The target was shikimate kinase: MAEKRNIFLVGPMGAGKSTIGRHLAQQLHMEFIDSDTVIEERTGADIAWVFDVEGEEGFRKREEAVINDLTEQQGIVLATGGGSVISKENRNRLSARGIVVYLETTIEKQLARTNRDKKRPLLQTDCPREVLEQLAEDRNPLYEEIADITVRTDDQSAKVVANQIVKMLEEHIM

The starting minibinder was: SMSREDIEDLGRWMLEAGTETGELSERSQRAIRRALREKDYPAIIYLMAFHGVASPEEMRRLLREQ

Computed backbone of the complex, before any changes:
């Protein structure tokens, strides 16, 4: 069988990692995995409870073990949780074991996702917006550090973005 | 620093955005919804960190302030 690289999707919550990842996996005939779901399944307990009982370090070791196990597989599309990139171990493994696709989105688009059908207004205060802006400033360099491919997702459907990624992967391999 | 109301706003945003994008499992949705309903601020903060809405340093700072 031809060597099939892993594809790892990184980016902030709201970037569409899971929806885009499912379309991408379908297009490439690869298995789709969401690391957060696997962490929850293997933990078997409430994530908040694990933080409370085992502390941040204990939780981080569990998360890193899951990422290590998943990235040792072959031929998967893996959606990573938005916090995964904070761990240097996770960044090293993602970068070494597959093609990292950074799903880039603006804060405006990130905020607008919950207001699309006008059932819910944008965040009612500027403070949450300011916090998300600071998180993006802190995190975007980490996504950019490991990204092999960057795709702007704003104003595009998940299927369109997935098709763009397929094309970019073909170019990246060449 | 973030007030408790700000933490709730971010928790609600995390729930809504993650649900619409399919980035939250049903288990995560229930955990976030429960933490918000019960005003369990440490749980909201832990879940923010897990889902990448808070850094480890921010999580530690917010927890000290609670």
């Amino acid at each position: 069988m031809a060597e099939k690289r892993n594809i790892f999707l990184v980016g902030p919550m709201g970037a569409g990692k899971s929806t885009i990842g499912r379309h991408l996996a379908q297009q490439l005939h690869m298995e789709f995995i969401d690391s957060d779901t696997v962490i929850e399944e293997r933990t078997g307990a409430d994530i908040a409870w694990v933080f409370d009982v085992e502390g941040e370090e204990g939780f981080r070791k569990r998360e890193e073990a899951v990422i290590n196990d998943l990235t040792e597989q072959q031929g998967i599309v893996l959606a990573t949780g938005g916090g995964s990139v904070i761990s240097k171990e996770n960044r090293n493994r993602l970068s070494a074991r597959g093609i990292v696709v950074y799903l880039e989105t603006t804060i405006e688009k990130q905020l607008a996702r919950t207001n699309r059908d006008k059932k819910r207004p944008l965040l009612q205060t500027d403070c949450p917006r300011e916090v998300l802006e600071q998180l993006a400033e802190d995190r975007n360099p980490l996504y950019e550090e490991i990204a092999d491919i960057t795709v702007r997702t704003d104003d595009q459907s998940a299927k369109v973005v997935a098709n763009q990624i397929v094309k970019m992967l073909e170019e990246h391999i060449m | 620093s973030m007030s408790r109301e700000d933490i709730e706003d971010l928790g609600r945003w995390m729930l809504e955005a993650g649900t619409e994008t399919g980035e939250l499992s049903e288990r995560s949705q229930r955990a976030i919804r429960r933490a918000l309903r019960e005003k369990d601020y440490p749980a909201i903060i832990y879940l923010m960190a897990f889902h990448g809405v808070a850094s480890p340093e921010e999580m530690r700072r917010l927890l000290r302030e609670q």

All the structures and binding effects described here came from computation, and none was measured.

The first design made the change Ser25Lys, at a binder loop serine that hydrogen-bonded to the target's Glu40. It ranked far lower than the start. The binder could no longer be placed reliably, so the reason is a guess: lysine's charge suited Glu40, but its length may have been too much here.

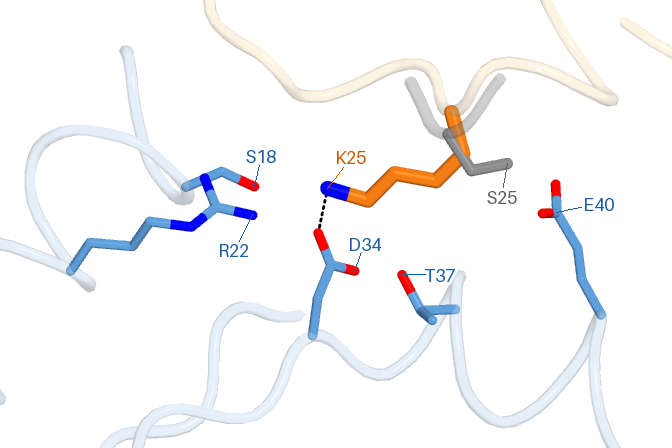
Ser25Lys is shown with the old side chain gray, the new one orange, and target residues, including Thr37 and Glu40, blue. These views use one predicted model apiece and draw its polar contacts as dashes; the description keeps to bonds found in a majority of the models.

Trp13Gln replaced a tryptophan in the binder's first helix that lay against the target's Met13, Thr114 and Leu132. The result was a large predicted loss, with no dependable pose. A smaller, polar glutamine probably could not cover this mostly nonpolar patch as the broad indole ring had.

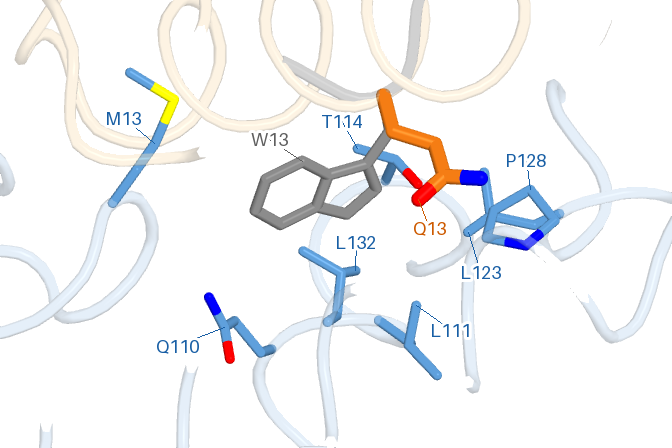
Trp13Gln is overlaid on the earlier pose, beside target Met13, Thr114 and Leu132.

In the binder's third helix, Phe50Asn removed a ring nestled among the target's Asp36, Ile39, Glu40, Ile47 and Phe59. This was predicted to weaken binding, and the binder's position became uncertain. An amide was presumably a poor partner for the hydrophobic side chains lining that pocket.

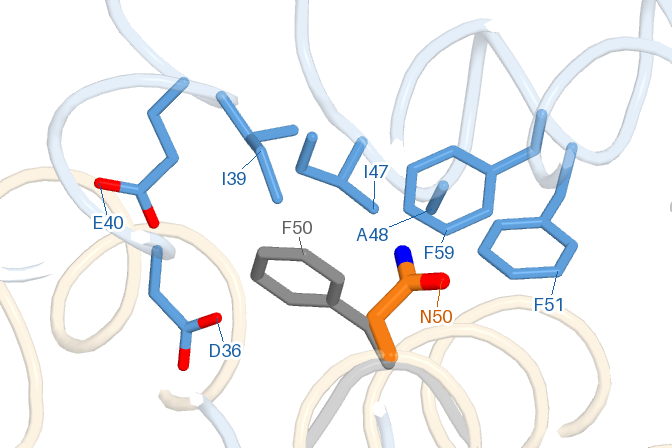
Phe50Asn is overlaid on the earlier pose, among target Ile39, Ile47 and Phe59.

Gly52Trp changed a binder loop glycine whose backbone hydrogen-bonded to the target's Arg139. By the score it was far inferior to the start, and no trustworthy complex emerged. The loop may have needed glycine's small size, or the backbone angles that glycine adopts most easily.

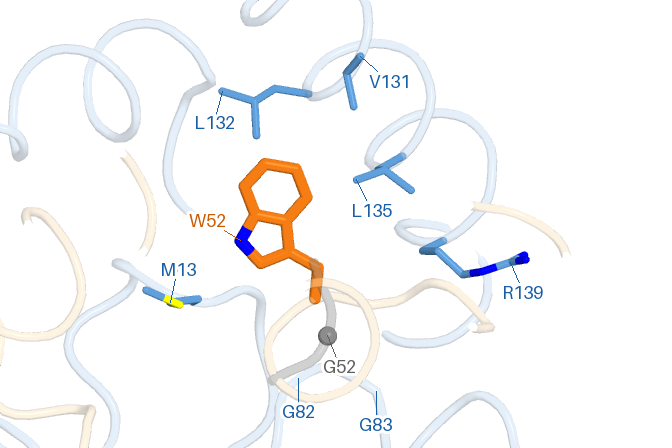
Gly52Trp is shown with target Gly82, Gly83, Leu135 and Arg139.

Gly18Lys altered a glycine in the first helix that only grazed the target's Met13. It was predicted to be severely damaging. There was no reliable pose to inspect, but a long, charged side chain may have crowded the helix against its surroundings.

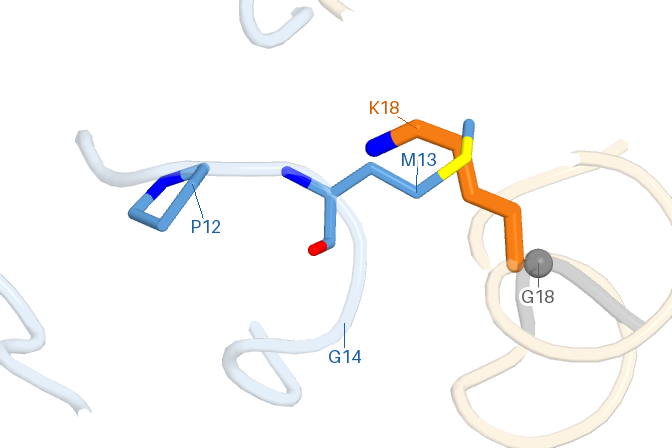
Gly18Lys is overlaid on the earlier pose, near target Pro12, Met13 and Gly14.

Next came Met14Ile+Ser55Gln. The binder's Met14, in the first helix, rested on the target's Met13, while its loop residue Ser55 brushed target Ile86, Leu135 and Arg139. The pair ranked far lower, leaving the start as the best design so far. No convincing pose was found, and either change could have been responsible.

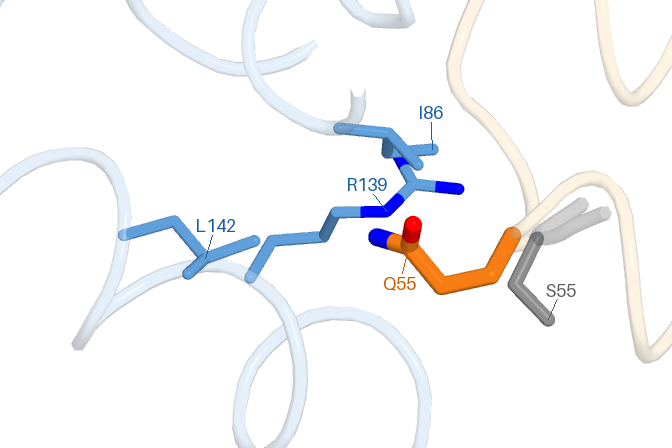
Ser55Gln is overlaid on the earlier pose, near target Ile86, Arg139 and Leu142.

Ala17Val enlarged a residue in the first helix that just reached the target's Thr114. It brought a large predicted gain and became the best design so far. Valine made light contact with target Gly14, Gln110, Arg113 and Thr114, while the binder's Glu16 traded a salt bridge with target Arg120 for contact with Leu122. The binder's Glu58 also ceased to sit near the like-charged target Asp138. Valine may have filled a small gap, though such light contacts hardly explain the size of the gain.

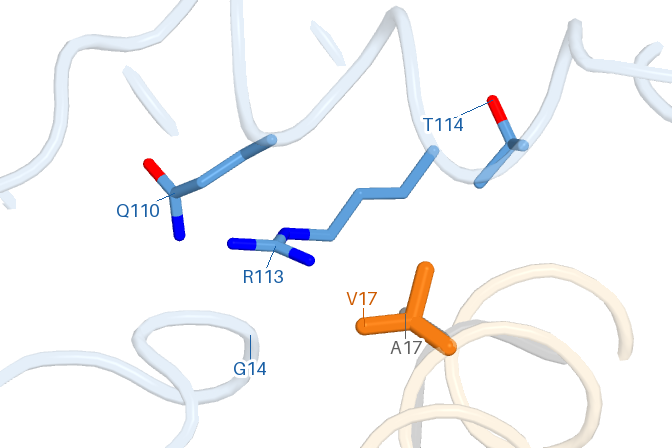
Ala17Val is shown with target Gly14, Gln110, Arg113 and Thr114.

With Val17 carried forward, Phe50Val+Gly52Gln changed both the ring in the target's Ile39, Ile47 and Phe59 pocket and the glycine bonded to target Arg139. Binding was predicted to weaken greatly. Val50 touched only the target's Phe51, and Gln52 bonded to the backbone of target Ser84 in place of Arg139. An emptied pocket and a shifted loop were both plausible causes, and this design could not separate them.

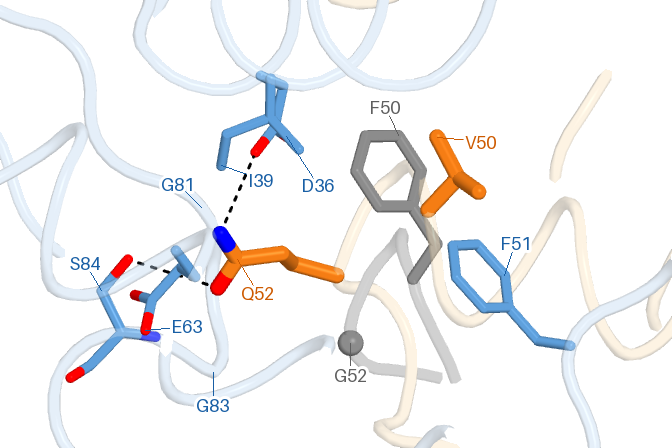
Phe50Val+Gly52Gln is shown with target Ile39, Phe51, Gly83 and Ser84.

Phe50Tyr added just a hydroxyl to that same pocket-filling ring. It ranked lower than the best design so far. Tyrosine hydrogen-bonded to the backbone of target Asp36 and still met Ile47, Phe51 and Phe59, but no longer Ile39 or Glu40. Accommodating the polar group probably displaced the ring, at a cost the new bond did not repay.

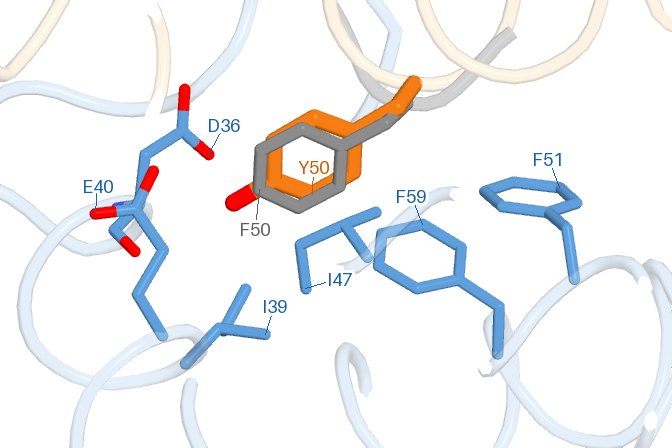
Phe50Tyr is shown among target Asp36, Ile39, Ile47 and Phe59.

Gly52Asn put a small amide on the loop residue whose backbone held the target's Arg139. The outcome was a predicted loss. Yet the backbone bond survived, and asparagine added hydrogen bonds to target Arg60 and Glu63 and contact with Gly83. These contacts did not explain the result; strain in a loop suited to glycine might, and would fit the other replacements here.

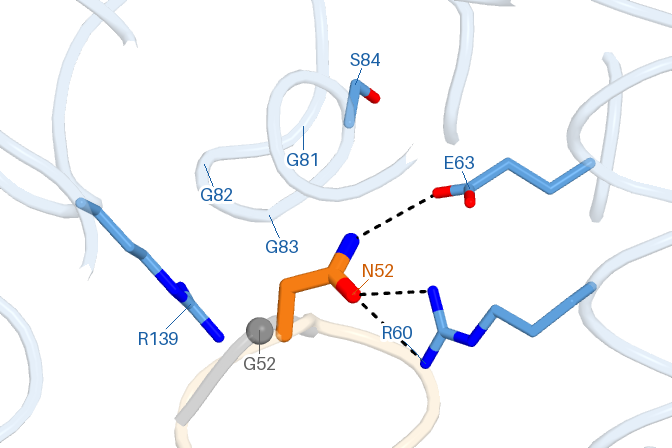
Gly52Asn is shown with target Arg60, Glu63, Gly83 and Arg139.

Further along that loop, Ala54Leu replaced an alanine in faint contact with the target's Arg139. This was predicted to be advantageous, and Leu54 joined Val17 in the best design so far. Its backbone now hydrogen-bonded to Arg139, and the binder's neighbouring Val53 settled against target Met13. Leucine therefore seems to have acted indirectly, perhaps by adjusting how the loop sat.

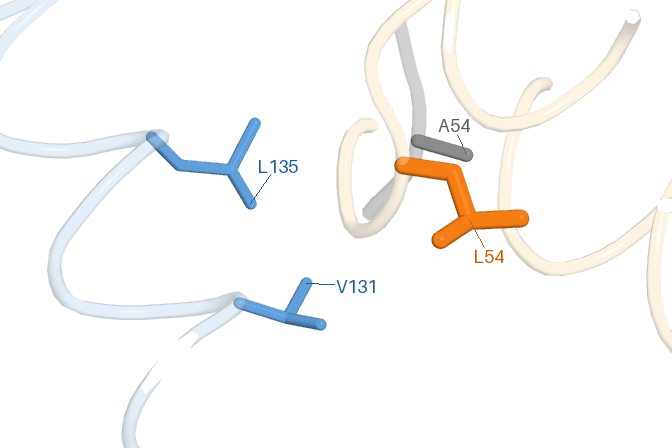
Ala54Leu is shown with target Val131 and Leu135.

Phe50Leu put an aliphatic side chain where the ring touched the target's Asp36, Ile39, Glu40, Ile47, Phe51 and Phe59. The design was far inferior by the score. Of those partners leucine retained only Phe59, and the binder's His51 lost contact with target Met13. Hydrophobicity alone was apparently insufficient: the pocket seemed to prefer a large, flat, wholly nonpolar ring.

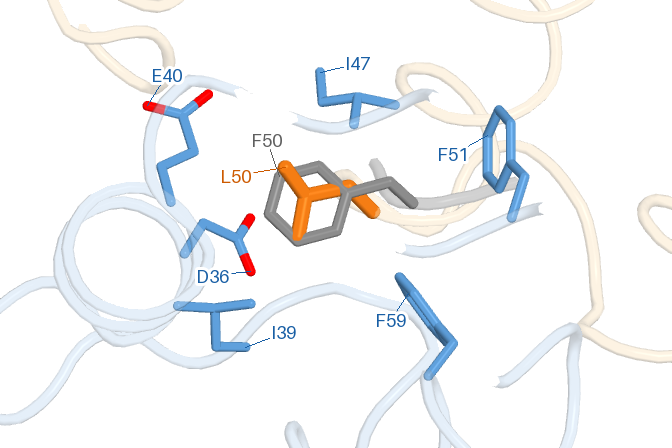
Phe50Leu is shown among target Ile39, Ile47, Phe51 and Phe59.

Tyr46Lys+Met59Phe changed the binder's third and fourth helices together. Tyr46 had lain against target Ala48, Phe51 and Asp52, hydrogen-bonding to the aspartate, and Met59 against target Phe51 and Glu56. The pair was predicted to strengthen binding, and both changes were kept. Lys46 still touched Ala48 and Phe51 and formed a salt bridge with Asp52, Phe59 kept methionine's partners, and the binder's Ala49 gained contact with target Phe51. Charge pairing, aromatic packing or both may have helped, but neither change was tested alone.

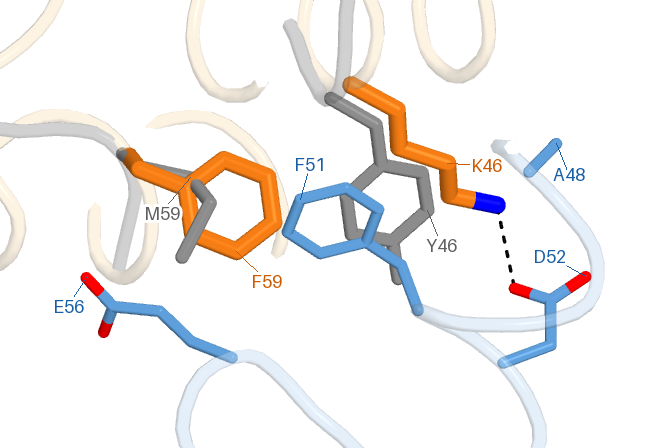
Tyr46Lys+Met59Phe is shown with target Ala48, Phe51, Asp52 and Glu56.

Ala43Lys lengthened a residue in the third helix that had no consistent contact with the target. The ranking was essentially unchanged, so alanine stayed. Lysine formed a salt bridge with target Asp46 and touched Ala48. At the rim of the interface, competition from water may have left that charge pair worth little.

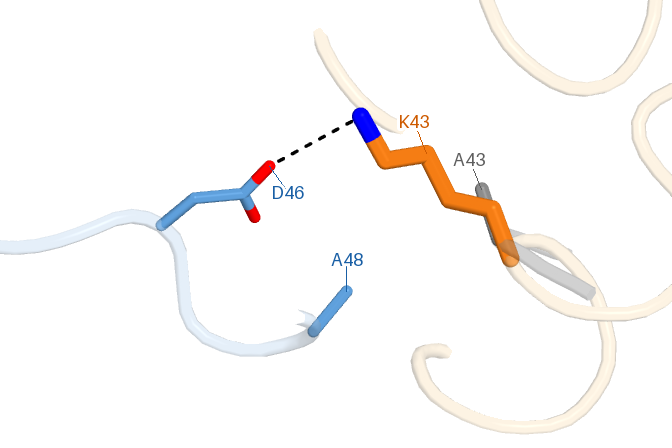
Ala43Lys is shown with target Asp46 and Ala48.

In the binder's second helix, Ser28Ala removed a hydroxyl that hydrogen-bonded to the target's Glu40. The change was predicted to be tolerated, with no real gain, and was not kept. Alanine only skimmed Glu40, suggesting that this particular bond was dispensable, or that alanine's preference for helices offset its loss.

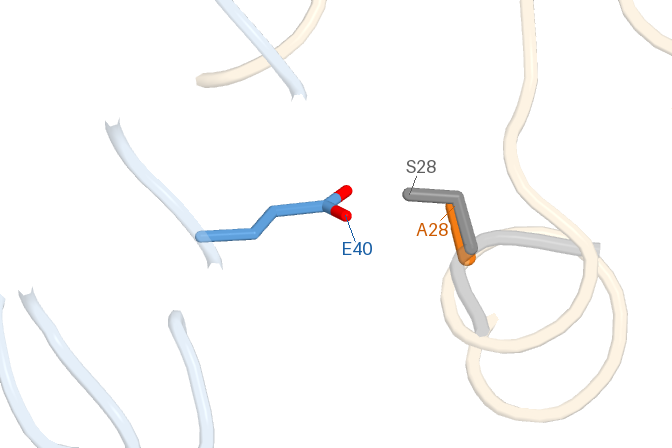
Ser28Ala is shown beside target Glu40.

Next door, Arg27Lys replaced an arginine that hydrogen-bonded to the backbone of the target's Gly44. It ranked about level with the best design so far, which stayed in place. Lysine kept the positive charge but made only glancing contact with target Glu40, Gly44 and Ala45, so the arginine's bond had probably contributed little.

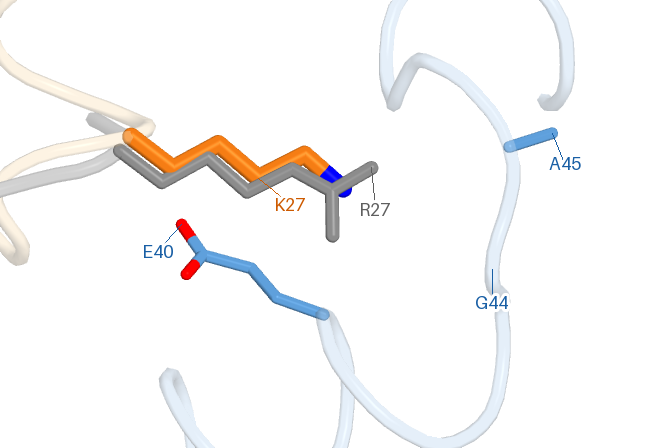
Arg27Lys is shown with target Glu40, Gly44 and Ala45.

Asp9Asn neutralized a residue in the first helix that touched the target's Leu123, Thr125 and Pro128 and hydrogen-bonded to Thr125. There was neither a clear predicted gain nor a loss, and aspartate was retained. Asparagine had no lasting target contact, and the binder's Asp6 also lost its bond to Thr125. Polar contacts with this target loop appeared to matter little.

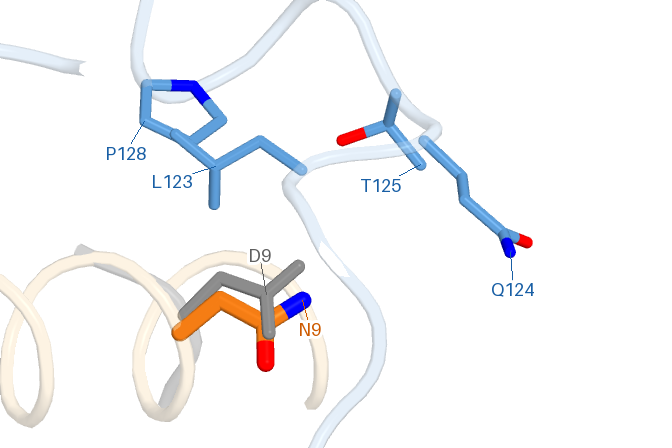
Asp9Asn is shown with target Leu123, Gln124, Thr125 and Pro128.

The best design overall carried Ala17Val+Tyr46Lys+Ala54Leu+Met59Phe, ranked far higher than the start, and had a confidently predicted interface: SMSREDIEDLGRWMLEVGTETGELSERSQRAIRRALREKDYPAIIKLMAFHGVLSPEEFRRLLREQ

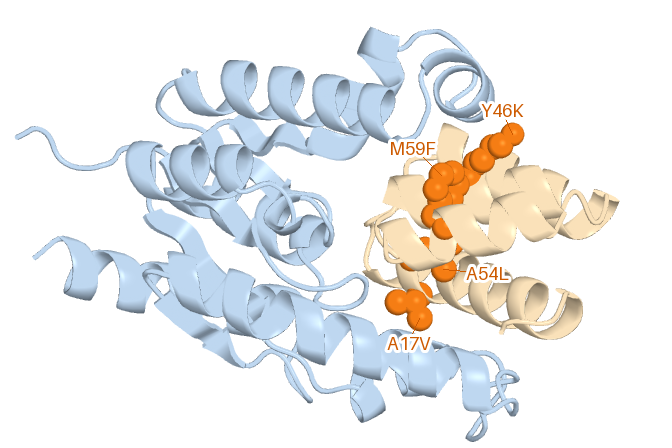
The whole final complex is shown with the target pale blue, the binder pale orange, and side chains that differ from the start as orange spheres.

So what did this target want from a binder? The predictions favored well-fitted aromatic anchors: phenylalanine at binder position 50, in the pocket lined by target Ile39, Ile47 and Phe59, and tryptophan at position 13, against target Met13 and Leu132. They strongly favored valine over alanine at position 17, near target Arg113, and preferred a loop with glycine at 52 and leucine at 54, presenting its backbone to target Arg139. Lysine at 46 and phenylalanine at 59 were favored as a pair, both touching target Phe51 while the lysine met Asp52.

The predictions argued against smaller or more polar replacements for the anchors, against giving binder position 52 a side chain, against lysine in place of the binder's small Gly18 or Ser25, and against Met14Ile+Ser55Gln as a combination. Polar contacts at binder positions 9, 27, 28 and 43 could come or go with little predicted effect. On this surface, a close fit in shape appeared to count for more than an extra hydrogen bond or salt bridge.